# Fitting a Nanobody to the Helices of a PIN Domain

A surface that mixes hydrophobic and charged side chains poses a double problem: a binder must cover the nonpolar groups while leaving each charge with water or a suitable partner. The largely helical site on this PIN domain-containing protein from *Asticcacaulis* was such a surface.

Target sequence: MTAVLDSSAVLALLWREKGCDIVETYLRDAMISTINLAEVYTKCTERSVDPGVVASVLAKQSVTIVDFSAPQALLAGKLRQQTKALGLSLGDRACLAVAMMERATVVTADKPWANVGLNLKIVVIR

Starting nanobody (VHH) sequence: DVQLVESGGGLVQPGGSLRLSCAASESISNYYLMAWYRQGPGEQRELVAVITRRGVSGYADSVKGRFTISRDNAKNMVYLLMSNLRPEDTAVYYCNRLAGSPWGQGTQVTVSS

Predicted structure:
């Protein structure tokens, strides 16, 4: 099962938050957008964790890093109407765009994603 | 909270080697990432190495190729093998889960001719 991880799921794994063991089960065949990686590395920096060390681990994992493309940008923009009421950010819509284009399961720690109403499987880890 | 006891530090000459050990009070298999940090005189604590539950490791550029982190989940131990030590590696070394607390006492490594 191919999964796309949003930043909250990755952070749950790094910080040992509730549901982190579920995230680990998806790592074998996972994707993450560069937009969501930027959010993860920002949070690492905020906690005085060198993001370069974290990036070196990710480079050795089976996780596919997905560059944010023009088609993804268009889809993320179109998702605004369906996601506005749930307060999903641009980064959240970037994650959803990758998942829609790849027909992948979304893994997130954010409960509102369960109500997004898209034709996607969404795993909320907590 | 996990209790952490670091050991294996000492005084070594440049180019020397040391192996640091970290004993944890609870199962480290509960933690996806275990880490070694160091803090030099007057400096902030910095992350030097991490290792995943399954043994995938990552390193700060300053120690890449010279340090090797390992973990033994069954024994609740984390190790740091340090080779080709330099004076700038002088620091108190700490283990922890990534961004965890509280900290142990650390173990002093001093590299001096």
């Amino acid at each position: 099962m191919t999964a796309v991880l949003d930043s909250s799921a990755v952070l749950a794994l790094l910080w040992r938050e509730k549901g982190c063991d579920i995230v680990e089960t998806y790592l074998r065949d996972a994707m993450i957008s560069t937009i969501n990686l930027a959010e993860v590395y920002t949070k690492c920096t905020e906690r005085s964790v060198d993001p370069g060390v974290v990036a070196s681990v990710l480079a050795k994992q089976s996780v596919t890093i997905v560059d944010f493309s023009a088609p993804q940008a268009l889809l993320a923009g179109k998702l605004r109407q369906q996601t506005k009421a749930l307060g999903l950010s641009l980064g959240d819509r970037a994650c959803l765009a990758v998942a829609m284009m790849e027909r992948a399961t979304v893994v997130t720690a954010d409960k509102p994603w369960a109500n997004v109403g898209l034709n996607l499987k969404i795993v909320v880890i907590r | 909270d996990v209790q952490l006891v670091e050991s294996g530090g000492g005084l070594v000459q440049p180019g020397g080697s040391l192996r640091l050990s970290c004993a944890a009070s609870e199962s480290i298999s509960n933690y996806y990432l275990m880490a070694w940090y160091r803090q030099g005189p007057g400096e902030q604590r910095e992350l030097v190495a991490v290792i995943t539950r399954r043994g995938v490791s990552g390193y700060a550029d300053s120690v890449k190729g010279r340090f090797t982190i390992s973990r033994d989940n069954a024994k609740n131990m984390v190790y740091l093998l340090m080779s080709n030590l330099r004076p700038e590696d002088t620091a108190v070394y700490y283990c922890n889960r990534l961004a965890g607390s509280p900290w142990g006492q650390g173990t002093q490594v001093t590299v001096s001719s």

Every structure and binding outcome described here was computed, not measured. A script made each candidate by one swap in the best design so far. Residues are numbered sequentially along each chain, without an antibody numbering scheme.

## CDR1 and CDR2 against the helices

The first candidate had alanine in place of Gly58, a CDR2 residue that only grazed target Val53, Ser56, Val57 and Lys60. It ranked worse than the starting design and was dropped. The new methyl group rested against target Ser56, so the cost may have come from crowding or from losing glycine's backbone freedom.

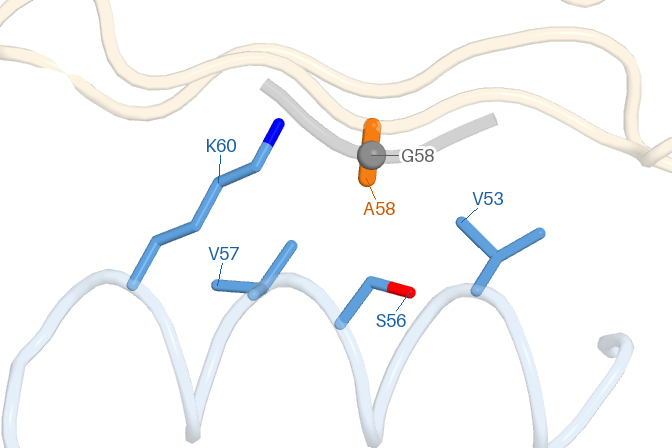
Alanine (orange) in place of binder Gly58 (gray), with target Val53, Ser56, Val57 and Lys60 in blue. Here and below, any dashes link polar atoms that lie close in one sampled model; the discussion ignores those that don't recur across predictions.

Next came leucine in place of Arg53, whose side chain reached from CDR2 to form salt bridges with target Asp21 and Glu24. Predicted binding was far weaker. The nanobody could not be placed reliably on the target, plausibly because leucine offered no charge to pair with these carboxylates.

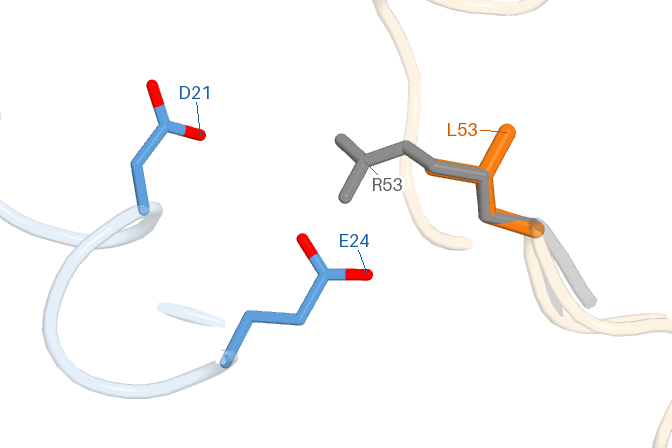
Leucine in place of binder Arg53, with target Asp21 and Glu24.

In CDR1, phenylalanine in place of Tyr32 altered a residue that lay against target Leu13, Glu24 and Leu27 and hydrogen-bonded to Gln61. Computed binding hardly moved, and tyrosine stayed. The ring kept its packing without the hydrogen bond, suggesting that the hydroxyl added little.

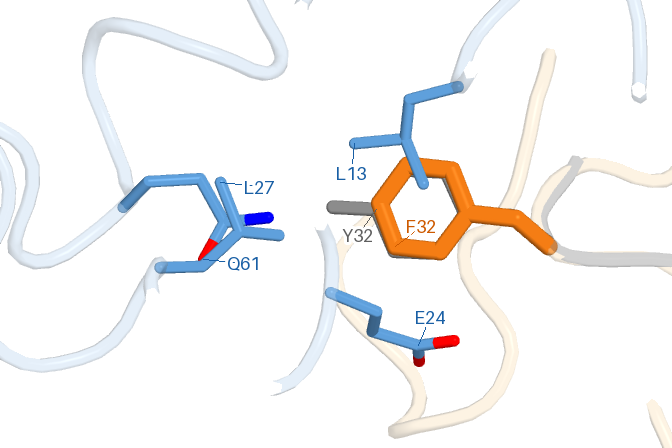
Phenylalanine in place of binder Tyr32, with target Leu13, Glu24, Leu27 and Gln61.

Another candidate put serine in place of Val56, a CDR2 residue that leaned on target Lys60. It ranked far worse, and no dependable model of the complex emerged. Lysine has a hydrocarbon stem beneath its charged tip, and serine was perhaps too small and polar to cover it.

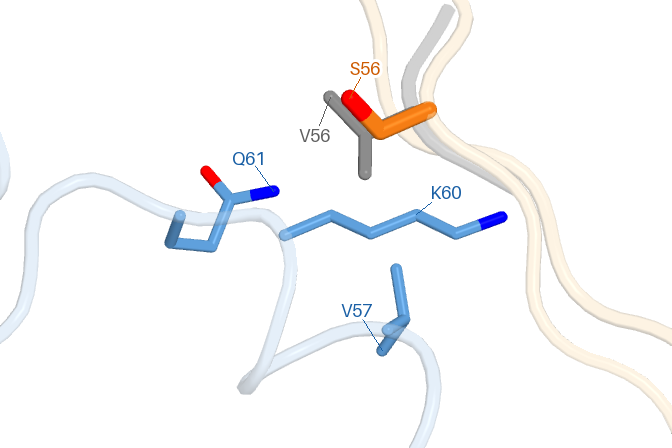
Serine in place of binder Val56, with target Val57, Lys60 and Gln61.

Phenylalanine in place of Leu33 enlarged a CDR1 side chain that had only brushed target Leu14. Predicted binding was stronger, and this became the best design so far. The ring settled against target Leu13 and Leu14, apparently filling hydrophobic space that leucine had left open.

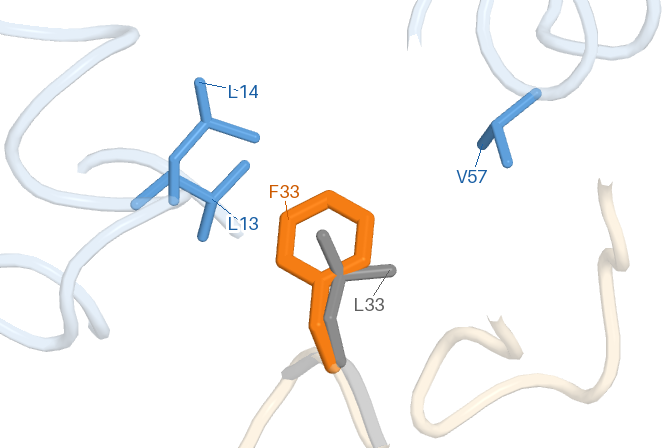
Phenylalanine in place of binder Leu33, with target Leu13, Leu14 and Val57.

On that background, valine in place of Arg53 again removed the binder's salt bridges to target Asp21 and Glu24. Computed binding went down sharply. Valine scarcely reached Glu24. Elsewhere, binder Phe33 traded target Leu13 for Val57, and binder Ala99 gained a backbone hydrogen bond to target Arg47. Together with the leucine result, this suggested that the acidic patch needed a long, positively charged partner.

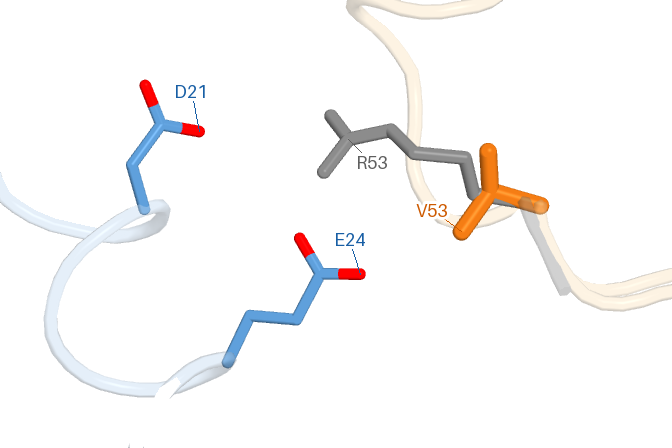
Valine in place of binder Arg53, with target Asp21 and Glu24.

## The hydrophobic patch and its border

In CDR3, phenylalanine in place of Leu98 changed a residue nestled among target Leu14, Trp15 and Val49. The swap was expected to hurt badly and was discarded. The ring kept those neighbors and added target Val54, so the contacts alone did not explain the loss. A flat, rigid ring may have suited this space less well than branched leucine.

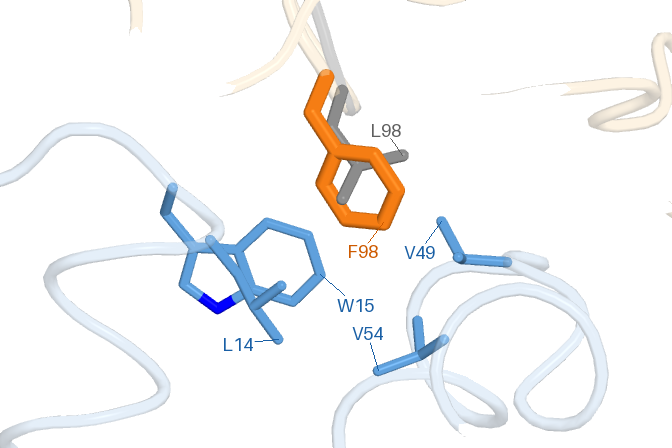
Phenylalanine in place of binder Leu98, with target Leu14, Trp15, Val49 and Val54.

Leucine in place of Val50 lengthened a CDR2 side chain that rested on target Val53. The candidate ranked better, and the swap was carried forward with binder Phe33. Leucine kept the old contact and extended to target Val54 and Val57, probably burying more of that helix's nonpolar face. In this model, binder Arg97 also lay close to target Arg16, a like charge.

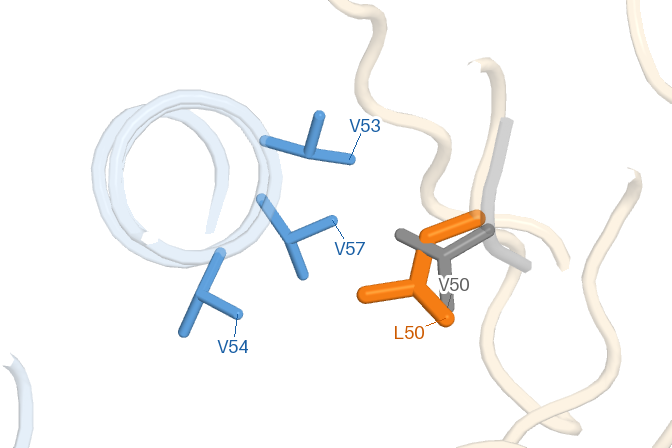
Leucine in place of binder Val50, with target Val53, Val54 and Val57.

The following candidate carried glutamine in place of Arg97, the CDR3 residue near target Arg16. Computed binding went up, and glutamine joined the best design so far. It made only glancing contact with Arg16, so the likely benefit was relief from repulsion between positive charges.

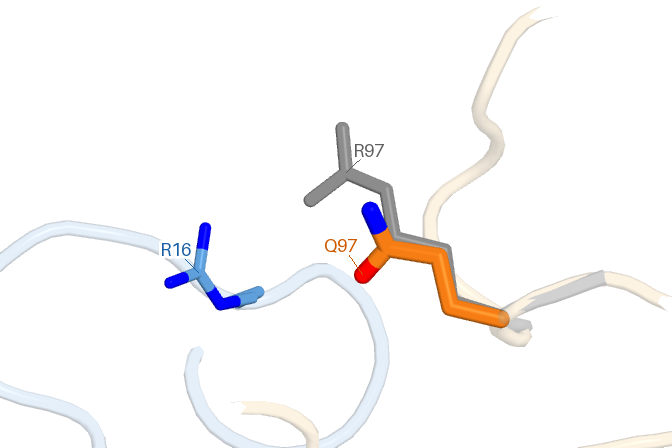
Glutamine in place of binder Arg97, with target Arg16.

## The polar contacts of CDR1

Phenylalanine in place of Tyr32 was then tried in the updated binder, where tyrosine still touched target Leu13, Glu24 and Leu27 and hydrogen-bonded to Gln61. The ranking was again about the same, and tyrosine remained. Only the hydrogen bond disappeared, strengthening the inference that the ring mattered more than its hydroxyl.

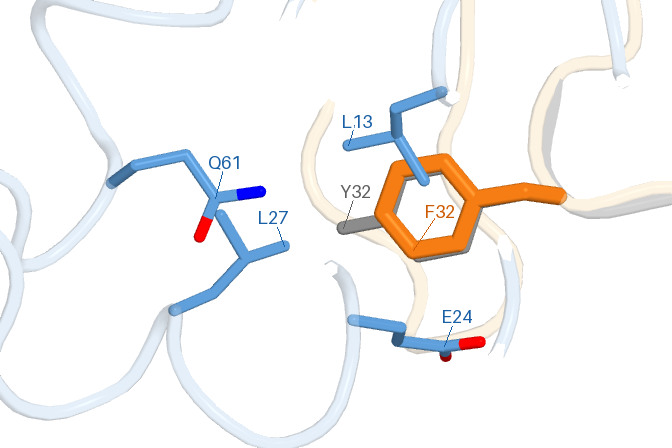
Phenylalanine in place of binder Tyr32, beside target Leu13, Glu24, Leu27 and Gln61.

Arginine in place of Asn30 changed a binder residue that made a backbone hydrogen bond to target Arg16. Predicted binding was essentially unchanged. The bond gave way to a faint contact, and the new positive charge perhaps stayed far enough from Arg16 to avoid much repulsion.

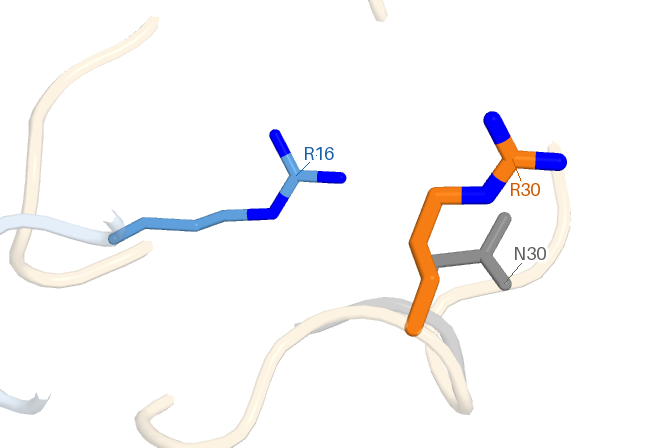
Arginine in place of binder Asn30, with target Arg16.

Serine in place of Asn30 put a smaller side chain at the same backbone link to target Arg16. This swap was expected neither to help nor to hurt, so the binder kept asparagine. Serine also lost the bond and merely skimmed Arg16, implying that little depended on that link.

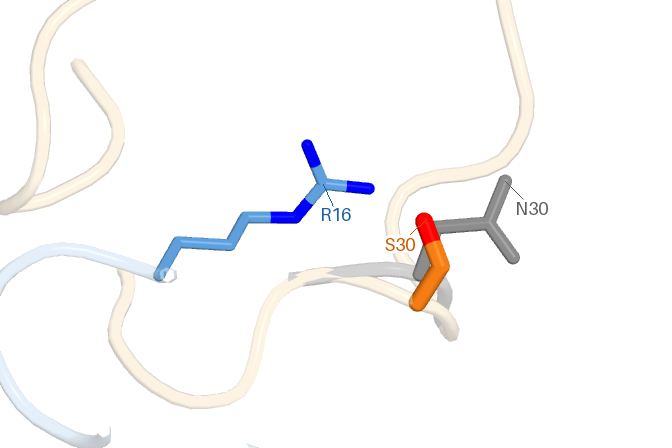
Serine in place of binder Asn30, with target Arg16.

## CDR2 around target Lys60

Binder Ser57 made a backbone hydrogen bond to target Lys60, and the next candidate had glycine in place of Ser57. It ranked level with the best design so far and was not adopted. The bond survived, as was reasonable for an interaction that did not use the serine side chain.

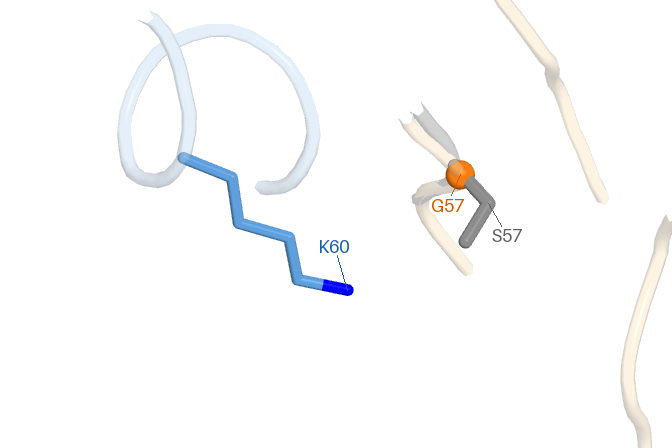
Glycine in place of binder Ser57, with target Lys60.

Threonine in place of Val56 brought a hydroxyl to the binder side chain lying against target Lys60. Computed binding held steady, and valine stayed. Threonine packed against both Lys60 and target Gln61. Because it shares valine's branched shape and serine does not, the earlier loss with serine probably reflected size and shape more than polarity.

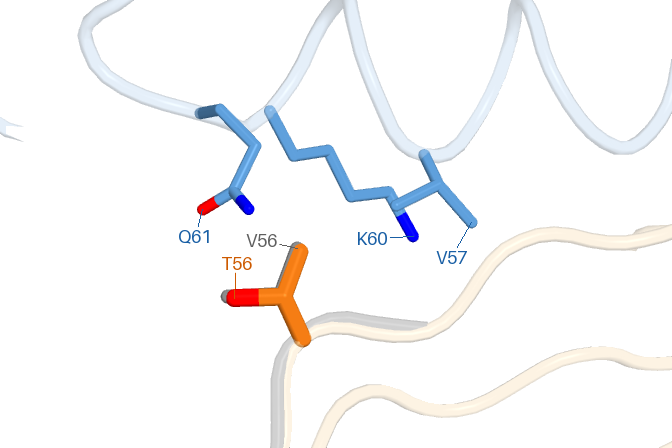
Threonine in place of binder Val56, with target Val57, Lys60 and Gln61.

Proline in place of Ser57 constrained the binder's backbone where it hydrogen-bonded to target Lys60. Predicted binding was about as strong as before. The bond persisted and the ring added packing against Lys60, suggesting that the local backbone could accommodate proline without profiting from it.

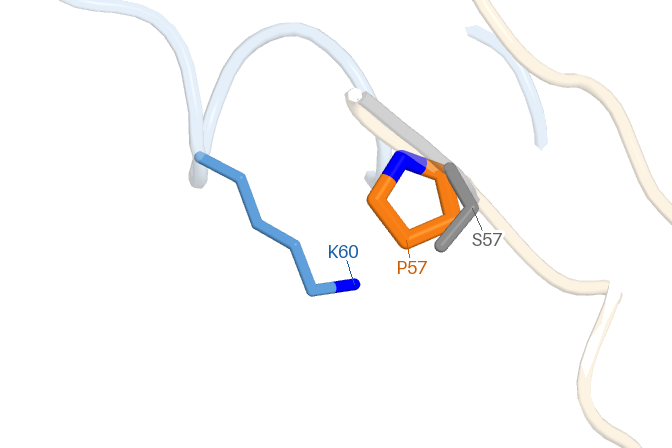
Proline in place of binder Ser57, with target Lys60.

Aspartate in place of Ser57 set a negative charge beside the binder's backbone bond to target Lys60. The ranking showed no clear change. Aspartate kept the bond and formed a salt bridge with the lysine, but the cost of shedding water from the charges may have offset their attraction.

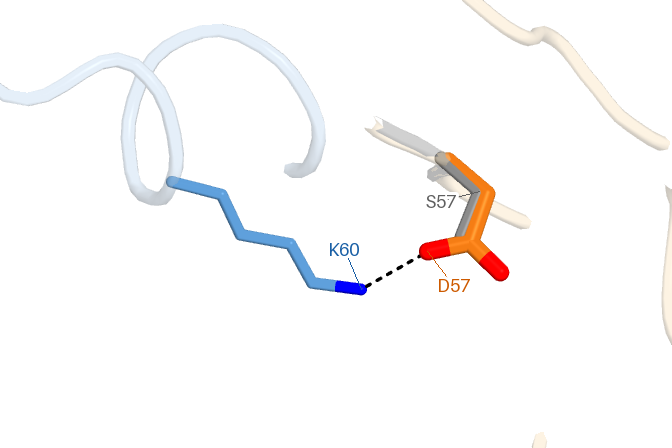
Aspartate in place of binder Ser57, with target Lys60.

Leucine in place of Ser57 gave the binder a larger, nonpolar side chain at that same link to target Lys60. Predicted binding was weaker, and serine was retained. The backbone bond remained and binder Val56 gained contact with target Val57, neither of which explained the decline. Possibly leucine's bulk found no sheltered space, a problem the more compact replacements had avoided.

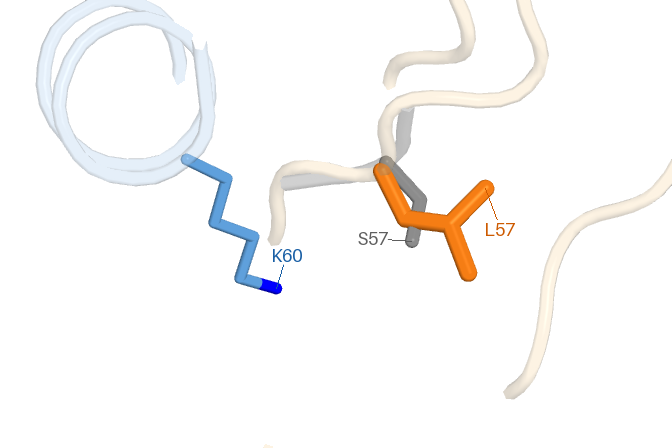
Leucine in place of binder Ser57, with target Lys60.

## The interface as a whole

The best design overall combined phenylalanine in place of Leu33, leucine in place of Val50 and glutamine in place of Arg97. It ranked far better than the starting nanobody, and its interface was predicted with confidence.

Final nanobody sequence: DVQLVESGGGLVQPGGSLRLSCAASESISNYYFMAWYRQGPGEQRELVALITRRGVSGYADSVKGRFTISRDNAKNMVYLLMSNLRPEDTAVYYCNQLAGSPWGQGTQVTVSS

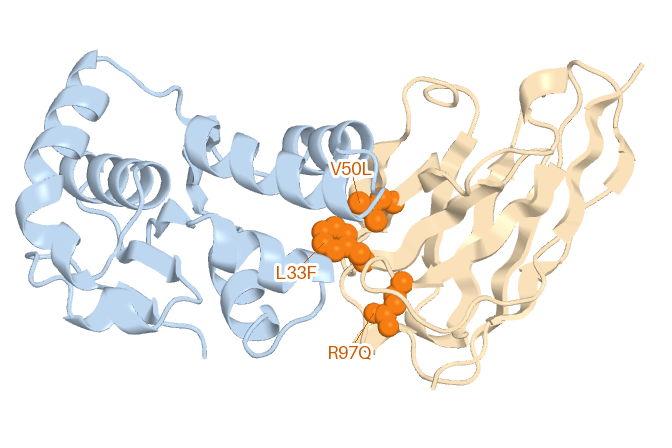
The final complex, with the target pale blue, the binder pale orange and the side chains that differ from the start as orange spheres.

The predictions favored hydrophobic side chains matched to each space: phenylalanine at binder position 33 against target Leu13 and Leu14, leucine at 50 along target Val53, Val54 and Val57, and leucine at 98 among target Leu14, Trp15 and Val49. Near the charges, they favored arginine at binder position 53, which in the final model bridged only to target Glu24, neutral glutamine at 97 beside target Arg16, and valine or threonine at 56 against target Lys60.

Either tested aromatic ring served at binder position 32, while 30 and 57 tolerated several substitutions without gain. The changes to avoid in the binder, as predicted, were aliphatic residues at 53, serine at 56, leucine at 57, phenylalanine at 98, a return to arginine at 97, and even an added methyl group at Gly58.